The target was an IS200 family transposase from Marinobacter.

Target sequence: MPRTQRFCPAGIPQHIVQRGNNRQVIFRGNSDQAFYTNLMKNYAEEHRVSLHAWVLMDNHVHFLATPETDKSISLFMQAIGRRYVRYFNRRYDRTGSLWEGRFPLCQPSCPVGGFA

Starting antibody Fv, numbered sequentially along each chain: VH: EVQLQESGPSLVKPSQTLSLTCSVTGDSITDNLQSWIRKFPGNKLEYMGYIIDDEFIAYHPSLKSRISITRDTSKNQHYLQLSSVTTEDTATYYCANNYPKYWGEGTLVTVSA VL: DIVLTQSPATLSVTPGDSVSLSCRASQSVSSHLHWYQQKSHESPRLLIKYVSKLDSGIPSRFSGSGSGTDFTLSINSVETEDFGMYFCQQDSTPHFTFGGGTKLEIK

A model of the two together, with the target as the first chain:
């Protein structure tokens, strides 16, 4: 067993959840979701993540994604989280963190039984 | 304090390209939204478009084929280009930042033969 | 496109009157409705952000209310410096749009 706290192995689809702290709203309008979606596209490409599905809710997001490398998801989530919080804080005259925890836990998601 | 200043020509001939510069002092444009807005004779405002980062851009649909908004973060400036102008593009042009909280003084641009 | 319809187009009042200006959106803009004042020969000034939050330095005689598609800017006891144009603006959905404006003028 690998000794890693956040194990997102290359090639294995993952279900990722990111929440606002104290269940606060992270998308207050369609333009916030539009900007977040742009970040998703750009950072997924940059950090080698294949996005299969996503849901953007008022106070959290879900991804189904496959990393190309063991670090791809962690780098993707760090990049999107940092850039989005700067956007959100500037737009809504806030300071401080937006996200619950440093960044979300990766949860393994393998819809085909993984005998491999 | 944050200050914005438009610069560029006050008179442009039909079919030419209008080019304006917005110079920003007192804050970095890097993480902010940069906008261009114009006011027509008759007190009507039009949100022409905005840019966040170099890649997230939204334009007014009627301007899509002739408008370009760009920026240079090293100069702390953003730019408007509007091609193929007509007399209907005569307006006071404003640059704005931060959704938009901060506005330039505005510059009147007249399109006339 | 989200169309913002402001009414009335012109409102003539005497200083000291209390007034309300209407902005109606063609679809919900949630709380992403802002109000600007523009006096003659000046740039627009942000008055109220997100329906009801006064911007820094704006007098408390200004207030905003509404939800969904119907919004109101109220001025309690209009002062002579309040005459000018008032615009609502939405930033819920790209591209952003302004209302047609209401001119507040002296009777």
């Amino acid at each position: 067993m690998p000794r890693t706290q956040r194990f997102c192995p290359a090639g294995i689809p993952q279900h990722i959840v990111q929440r606002g702290n104290n269940r606060q709203v992270i998308f207050r309008g369609n333009s916030d979701q539009a900007f977040y979606t742009n970040l998703m596209k750009n950072y997924a490409e940059e950090h080698r993540v294949s996005l299969h599905a996503w849901v953007l809710m008022d106070n959290h997001v879900h991804f189904l994604a496959t990393p190309e490398t063991d670090k791809s998801i962690s780098l993707f989530m760090q990049a999107i989280g940092r850039r989005y919080v700067r956007y959100f804080n500037r737009r809504y005259d806030r300071t401080g963190s937006l996200w619950e925890g440093r960044f979300p836990l990766c949860q393994p998601s393998c819809p085909v039984g993984g005998f491999a | 304090e944050v200050q914005l200043q438009e610069s560029g020509p006050s008179l442009v001939k039909p079919s030419q390209t209008l080019s304006l510069t917005c110079s920003v002092t007192g804050d970095s444009i890097t993480d902010n939204l940069q906008s261009w807005i114009r006011k027509f004779p008759g007190n009507k405002l039009e949100y022409m478009g905005y840019i966040i980062d170099d890649e997230f851009i939204a334009y007014h649909p009627s301007l899509k084929s002739r408008i370009s908004i760009t920026r240079d973060t090293s100069k702390n400036q953003h730019y408007l280009q509007l091609s193929s102008v007509t007399t209907e593009d005569t307006a006071t042009y404003y640059c704005a930042n931060n959704y938009p909280k901060y506005w330039g003084e505005g510059t009147l641009v007249t399109v006339s033969a | 496109d989200i169309v913002l319809t402001q009414s009335p187009a012109t409102l003539s009042v005497t200083p000291g009157d209390s007034v309300s200006l209407s902005c109606r959106a063609s679809q919900s803009v949630s709380s992403h409705l802002h109000w600007y004042q523009q006096k003659s020969h000046e740039s627009p000034r942000l008055l109220i952000k997100y329906v009801s939050k006064l911007d820094s330095g704006i007098p408390s005689r200004f207030s905003g209310s509404g939800s969904g598609t119907d919004f109101t800017l109220s001025i309690n006891s209009v002062e002579t410096e309040d005459f000018g144009m008032y615009f609502c603006q939405q930033d819920s959905t790209p591209h952003f749009t302004f209302g047609g404006g209401t001119k507040l003028e002296i009777k």

All structures and changes in binding reported here were predicted by computation, and none was measured.

The first mutant carried heavy p.Asn32Glu in CDR-H1, where the asparagine had hydrogen-bonded to and packed against target Arg90. Carrying this swap, the binder formed a predicted interaction that matched that of the starting design, which remained the current lead. Glutamate kept the packing and made a salt bridge to Arg90. Trading one polar contact for another probably gained little, as heavy Asp27 already paired with that arginine.

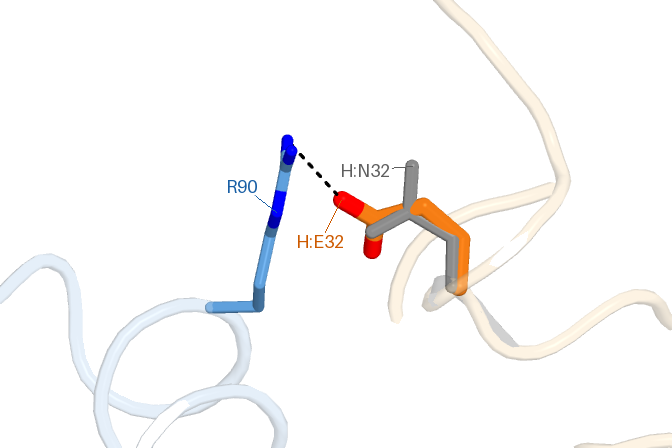
Heavy p.Asn32Glu beside Arg90, with the old side chain gray, the new one orange and the target blue. Here and below, any dashes link polar atoms that lie close in one sampled model; the discussion ignores those that don't recur across predictions.

The next mutant combined heavy p.Glu55Leu with light p.His32Trp, p.Thr93Asn and p.Pro94Ser. Heavy Glu55 had hydrogen-bonded to target Asn42, light His32 to target Arg28 and Tyr92, and light Thr93 to target Asn30, while light Pro94 rested on target Ser31. The bottom line was much poorer predicted binding. No reliable pose emerged, so the cause could not be located, although tryptophan may have been too bulky for the histidine's site.

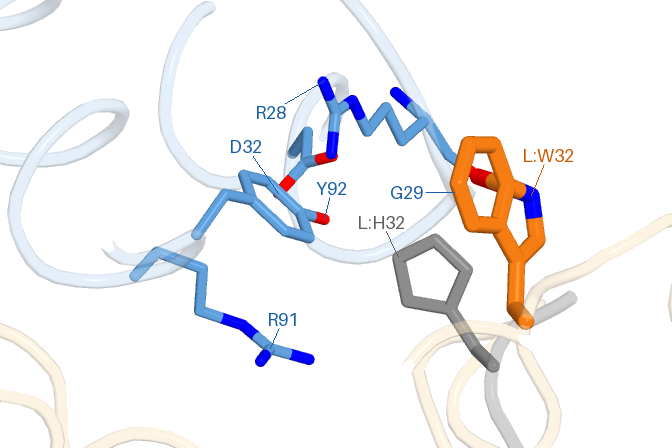
Light p.His32Trp with target Arg28, Gly29, Asp32, Arg91 and Tyr92.

Heavy p.Asp53Gly removed a CDR-H2 side chain that had formed a salt bridge with target Arg83. With this swap introduced, binding was expected to stay about the same. Glycine hardly reached Arg83, but heavy Glu55 left target Asn42 for contacts with Asn38, Leu39 and Arg83, which may have compensated. The swap was not kept.

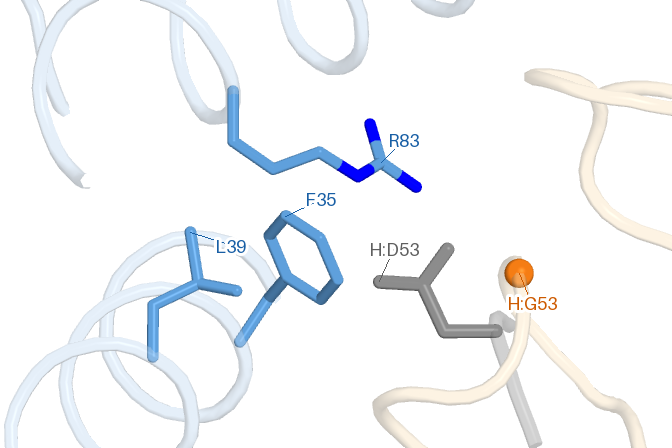
Heavy p.Asp53Gly with target Phe35, Leu39 and Arg83.

Light p.Ser92Phe altered a CDR-L3 residue whose backbone had hydrogen-bonded to target Asn30 and Ser31. The predicted verdict was an improved binder, and this mutant became the current lead. Phenylalanine preserved those bonds and added packing against target Gly29 and Asn30. Light Pro94 gained contacts with target Asn30 and Ala34, while light Thr93 lost its hydrogen bond and light Phe96 drew away from target Ser31. Glycine leaves the main chain exposed, which probably gave the ring a flat surface to cover.

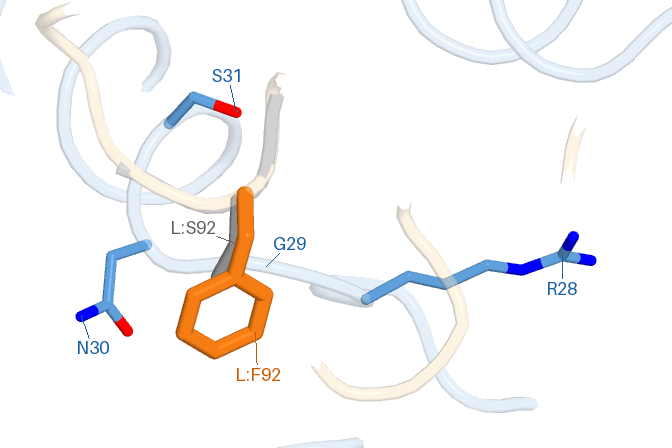
Light p.Ser92Phe with target Arg28, Gly29, Asn30 and Ser31.

Heavy p.Glu55Arg and p.Tyr99Phe were then tested with light p.Ser30Arg. Heavy Glu55 had bonded to target Asn42, heavy Tyr99 in CDR-H3 had packed on target Arg91, and light Ser30 had no stable contact. Carrying all three, the binder formed a stronger modelled interaction than the current lead and replaced it. Heavy Phe99 lay against target Tyr87, Arg90 and Arg91, perhaps settling more easily without a hydroxyl. Heavy Arg55 made a backbone hydrogen bond with target Asn38 and packed on Asn42, whereas light Arg30 only grazed the target. Individual contributions were unresolved.

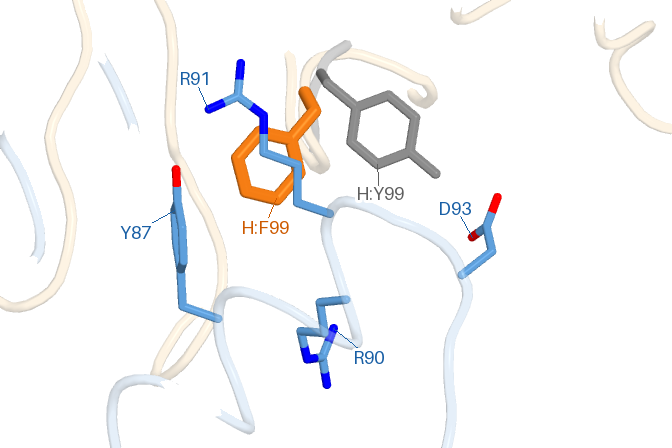
Heavy p.Tyr99Phe with target Tyr87, Arg90, Arg91 and Asp93.

Another mutant joined heavy p.Asp53Glu and p.Phe56Tyr to light p.Phe92Ser and p.Phe96Ile. Heavy Asp53 had paired with target Arg83, and heavy Phe56 had covered target Ala34, Phe35 and Asn38. Light Phe92 lay on target Gly29 and Asn30, and light Phe96 brushed Ser31. The net result was far poorer predicted binding, without a dependable pose. Reversing the earlier gain at light 92 plausibly contributed.

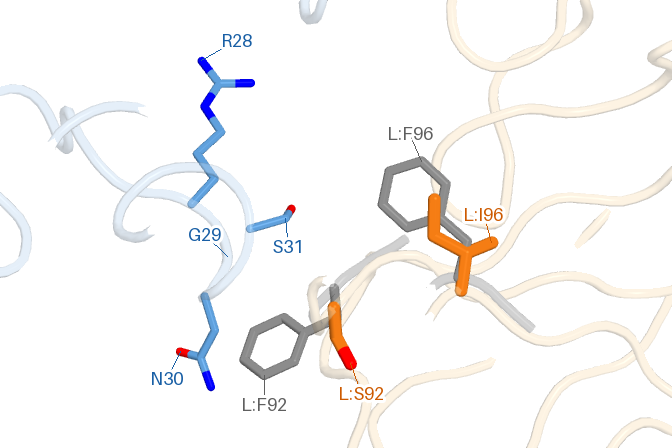
Light p.Phe92Ser and p.Phe96Ile, laid onto the earlier design's pose, with target Arg28, Gly29, Asn30 and Ser31.

Heavy p.Asn32Thr was combined with light p.His32Tyr, p.Phe92Gln and p.Pro94Arg. Heavy Asn32 had bonded to target Arg90, light His32 had engaged target Arg28 and Tyr92, and light Phe92 and Pro94 together had covered target Gly29 to Ser31 and Ala34. With these swaps introduced, binding was expected to weaken sharply. Heavy Thr32 only packed on Arg90, and light Tyr32 held Arg28 but lost Tyr92. Light Gln92 retained only backbone bonding to Asn30, light Arg94 made little contact, and light Lys49 lost its salt bridge to target Asp93. These losses apparently outweighed new heavy-chain contacts with target Arg83 and Arg91.

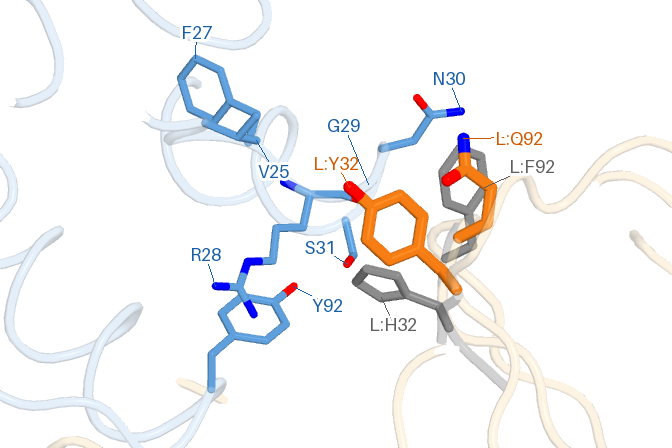
Light p.His32Tyr and p.Phe92Gln with target Phe27 to Ser31 and Tyr92.

Heavy p.Asn32Gln and p.Phe56Trp were paired with light p.Tyr50Asn and p.Phe96Gln. Heavy Asn32 had bonded to target Arg90, and heavy Phe56 had rested on the target helix at Ala34, Phe35 and Asn38. Light Tyr50 had bonded to the backbone of target Arg91 and packed on Tyr92, while light Phe96 skimmed Ser31. The computed verdict was a severely impaired binder. No trustworthy pose was obtained, leaving the loss of two light-chain rings and crowding at heavy 56 as possible causes.

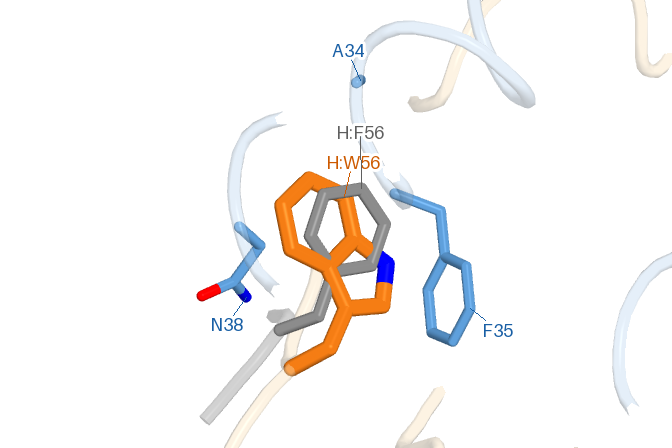
Heavy p.Phe56Trp with target Ala34, Phe35 and Asn38.

The following mutant carried heavy p.Arg55Leu with light p.Tyr50Val, p.Phe92Gln and p.Thr93Val. Heavy Arg55 had contacted target Asn38 and Asn42, light Tyr50 target Arg91 and Tyr92, and light Phe92 target Gly29 to Ser31; light Thr93 was peripheral. So altered, the binder formed a much weaker predicted interaction than the current lead. Heavy Leu55 and light Val93 behaved like their predecessors. However, light Val50 lost steady contact, light Gln92 no longer packed on Asn30, and light Pro94 left target Ala34. The missing aromatic rings were the likeliest explanation.

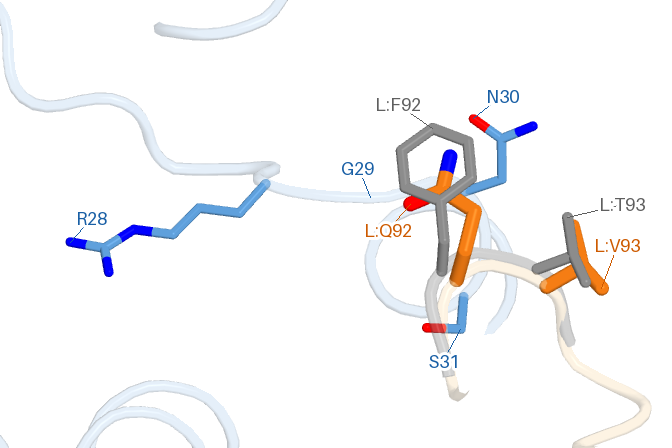
Light p.Phe92Gln and p.Thr93Val with target Arg28, Gly29, Asn30 and Ser31.

Heavy p.Phe56Tyr, p.Asn98His and p.Phe99Tyr were tested with light p.Pro94Thr. Heavy Phe56 and light Pro94 had packed on the target helix around Ala34, heavy Asn98 had grazed target Arg90, and heavy Phe99 had lain against Tyr87, Arg90 and Arg91. The bottom line was essentially unaffected predicted binding, and the lead stood. Heavy Tyr56 kept its contacts, heavy Tyr99 traded its packing for a hydrogen bond to target Asp93, and light Thr94 loosened. Heavy His98 bonded to the backbone of Arg90 and Arg91 and packed on the latter, possibly offsetting the losses.

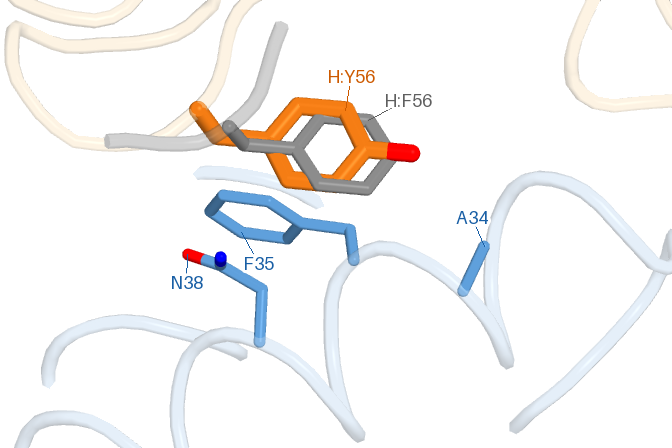
Heavy p.Phe56Tyr with target Ala34, Phe35 and Asn38.

Heavy p.Phe56Tyr was also examined alone, changing the CDR-H2 ring that covered target Ala34, Phe35 and Asn38. With only this swap introduced, binding was expected to remain about level, and it was not adopted. Tyrosine packed on the same residues and its hydroxyl found no target partner, suggesting that the ring did the work.

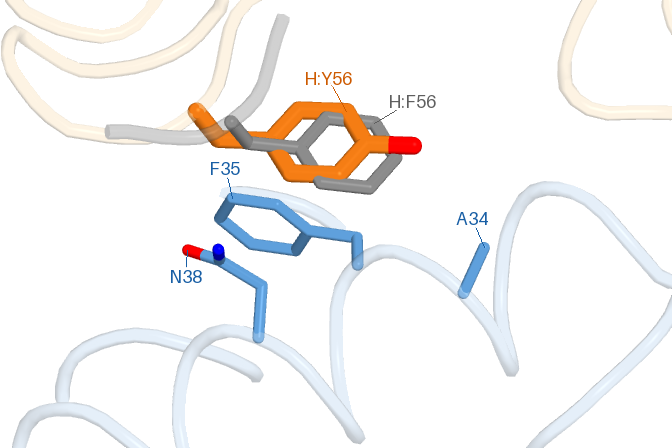
Heavy p.Phe56Tyr as a single swap, with target Ala34, Phe35 and Asn38.

Heavy p.Ile52Leu and p.Phe56Tyr were next combined with light p.His32Asn and p.Phe92Tyr. Both heavy residues had touched target Phe35, light His32 had engaged target Arg28 and Tyr92, and light Phe92 had covered target Gly29 and Asn30. The predicted verdict was an equivalent binder, leaving the lead unchanged. Heavy Leu52 added packing on target Tyr87 and a backbone hydrogen bond with Arg83. Both tyrosines preserved the ring contacts, light Tyr92 also bonded to Asn30, and light Arg30 paired with target Asp58. The shorter light Asn32 largely withdrew and heavy Phe99 left target Arg91, so gains and losses may have cancelled.

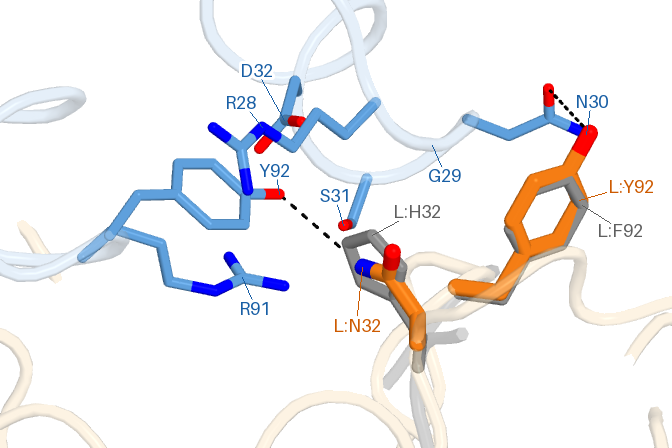
Light p.Phe92Tyr and p.His32Asn with target Arg28 to Asp32, Arg91 and Tyr92.

Heavy p.Phe56Tyr and p.Phe99Met were tested with light p.Thr93Asn. The phenylalanines had packed around target Phe35 and Tyr87, respectively, and the threonine had scarcely met target Asn30 and Ser31. Carrying these swaps, the binder formed a modelled interaction comparable to that of the current lead, which was retained. Heavy Tyr56 packed as before, but heavy Met99 had no persistent contact. A hydrogen bond from light Asn93 to Asn30 and a salt bridge from light Arg30 to target Asp58 may have made up the difference.

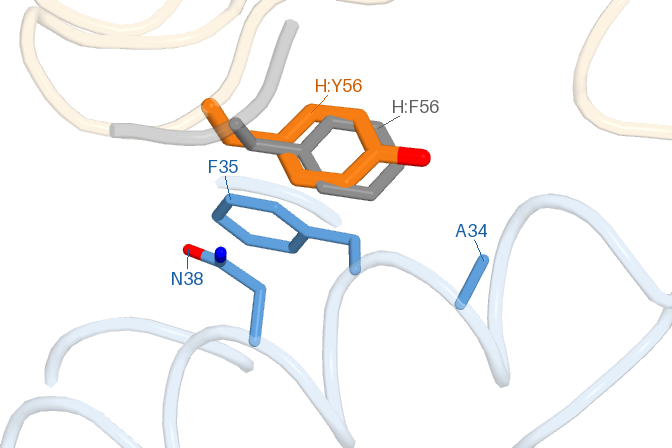
Heavy p.Phe56Tyr with target Ala34, Phe35 and Asn38.

Light p.Phe96Leu replaced a CDR-L3 ring that had only brushed target Ser31. The net result was poorer predicted binding. Leucine made no stable target contact, but so small a change at the interface did not explain the decline. The ring may instead have supported the loop or the pairing of the two chains.

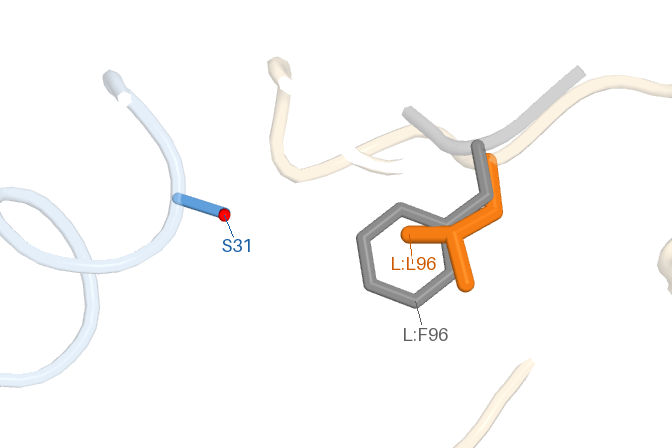
Light p.Phe96Leu with target Ser31.

Heavy p.Asp31Tyr and p.Phe56Tyr accompanied light p.Phe96Lys. Heavy Asp31 had formed a salt bridge with target Arg86, heavy Phe56 had packed around target Phe35, and light Phe96 had skimmed target Ser31. With these swaps introduced, binding was expected to change little, and the lead stood. Heavy Tyr31 still packed on Arg86 without the charge pair, heavy Tyr56 held its place, and light Lys96 had no steady contact. The contacts did not show why lysine was tolerated here when leucine was not, but the ring at light 96 was evidently not always required.

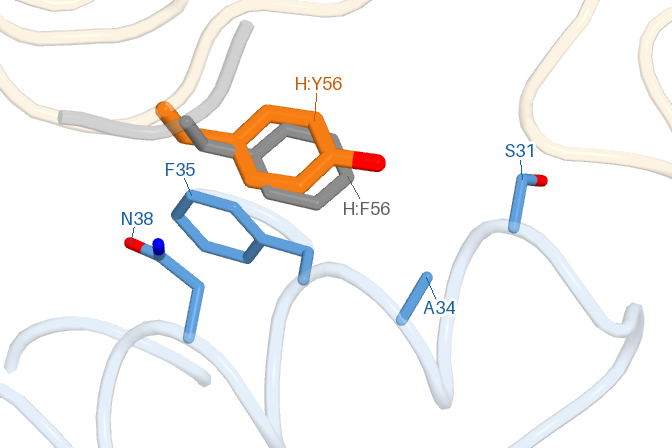
Heavy p.Phe56Tyr with target Ser31, Ala34, Phe35 and Asn38.

A further mutant carried heavy p.Gln34Ser, p.Ile52Leu, p.Phe56Tyr and p.Ala58Val. Heavy Gln34 and Ala58 had no stable target contact, heavy Ile52 had touched target Phe35, and heavy Phe56 had covered Ala34, Phe35 and Asn38. The computed verdict was an improved binder, which became the current lead. Heavy Leu52 again reached target Tyr87 and Arg83, and heavy Tyr56 kept its packing. Heavy Asp31 gained a salt bridge to Arg83, while heavy Asn32 lost its hydrogen bond to target Arg90. Heavy Ser34 and Val58 remained out of contact but may have adjusted the loops. No single swap could be credited.

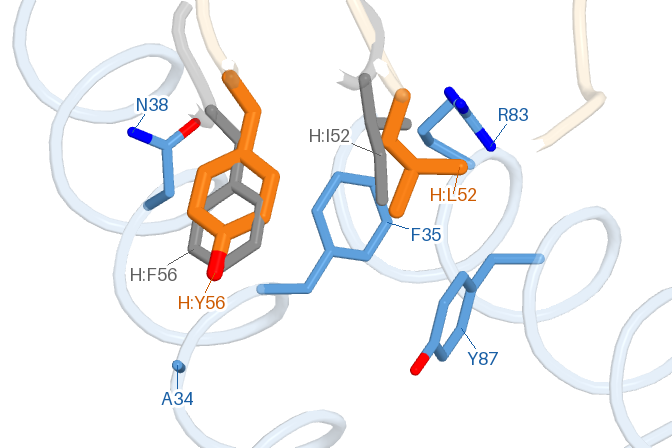
Heavy p.Phe56Tyr and p.Ile52Leu with target Ala34, Phe35, Asn38, Arg83 and Tyr87.

That mutant was the best overall, with a confidently modelled interface and far better predicted binding than the starting design. It carried heavy p.Gln34Ser, p.Ile52Leu, p.Glu55Arg, p.Phe56Tyr, p.Ala58Val and p.Tyr99Phe, and light p.Ser30Arg and p.Ser92Phe.

Final sequence: VH: EVQLQESGPSLVKPSQTLSLTCSVTGDSITDNLSSWIRKFPGNKLEYMGYILDDRYIVYHPSLKSRISITRDTSKNQHYLQLSSVTTEDTATYYCANNFPKYWGEGTLVTVSA VL: DIVLTQSPATLSVTPGDSVSLSCRASQSVRSHLHWYQQKSHESPRLLIKYVSKLDSGIPSRFSGSGSGTDFTLSINSVETEDFGMYFCQQDFTPHFTFGGGTKLEIK

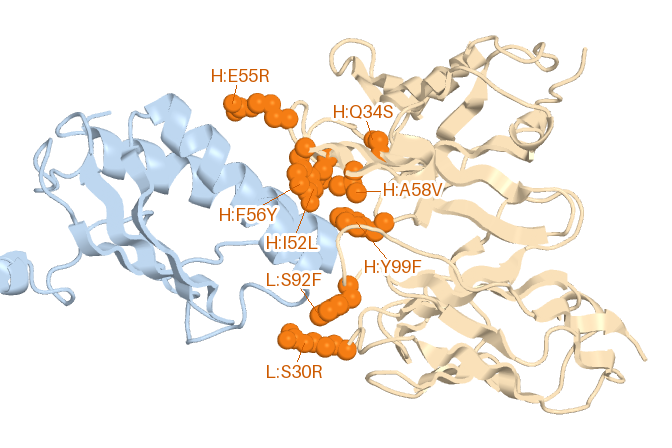
The whole final complex, with the target pale blue, the binder pale orange and side chains that differ from the start as orange spheres.

Overall, the predictions favored aromatic and hydrophobic packing supported by charge pairs. The clearest preference was for a ring at light 92, covering target Gly29 and Asn30 while the backbone bonds were preserved. Light Tyr50 and His32 flanked target Tyr92, and light Pro94 packed on target Ser31 and Ala34. Phenylalanine or tyrosine suited heavy 56 over target Ala34, Phe35 and Asn38, alongside leucine at heavy 52 against Phe35 and Tyr87. Phenylalanine at heavy 99 packed well but was replaceable in some combinations. Acidic side chains at heavy 27, 31 and 53 and light 91 met target Arg90, Arg86, Arg83 and Arg91, although those at heavy 31 and 53 could be lost without a net penalty. Basic heavy Arg55 and light Lys49 met target Glu46 and Asp93.

The predictions disfavored leucine at light 96. With less certainty, because these swaps came only in combination, they also argued against serine or glutamine in place of the ring at light 92, small residues at light 50, larger rings at light 32, tryptophan at heavy 56 and leucine at heavy 55.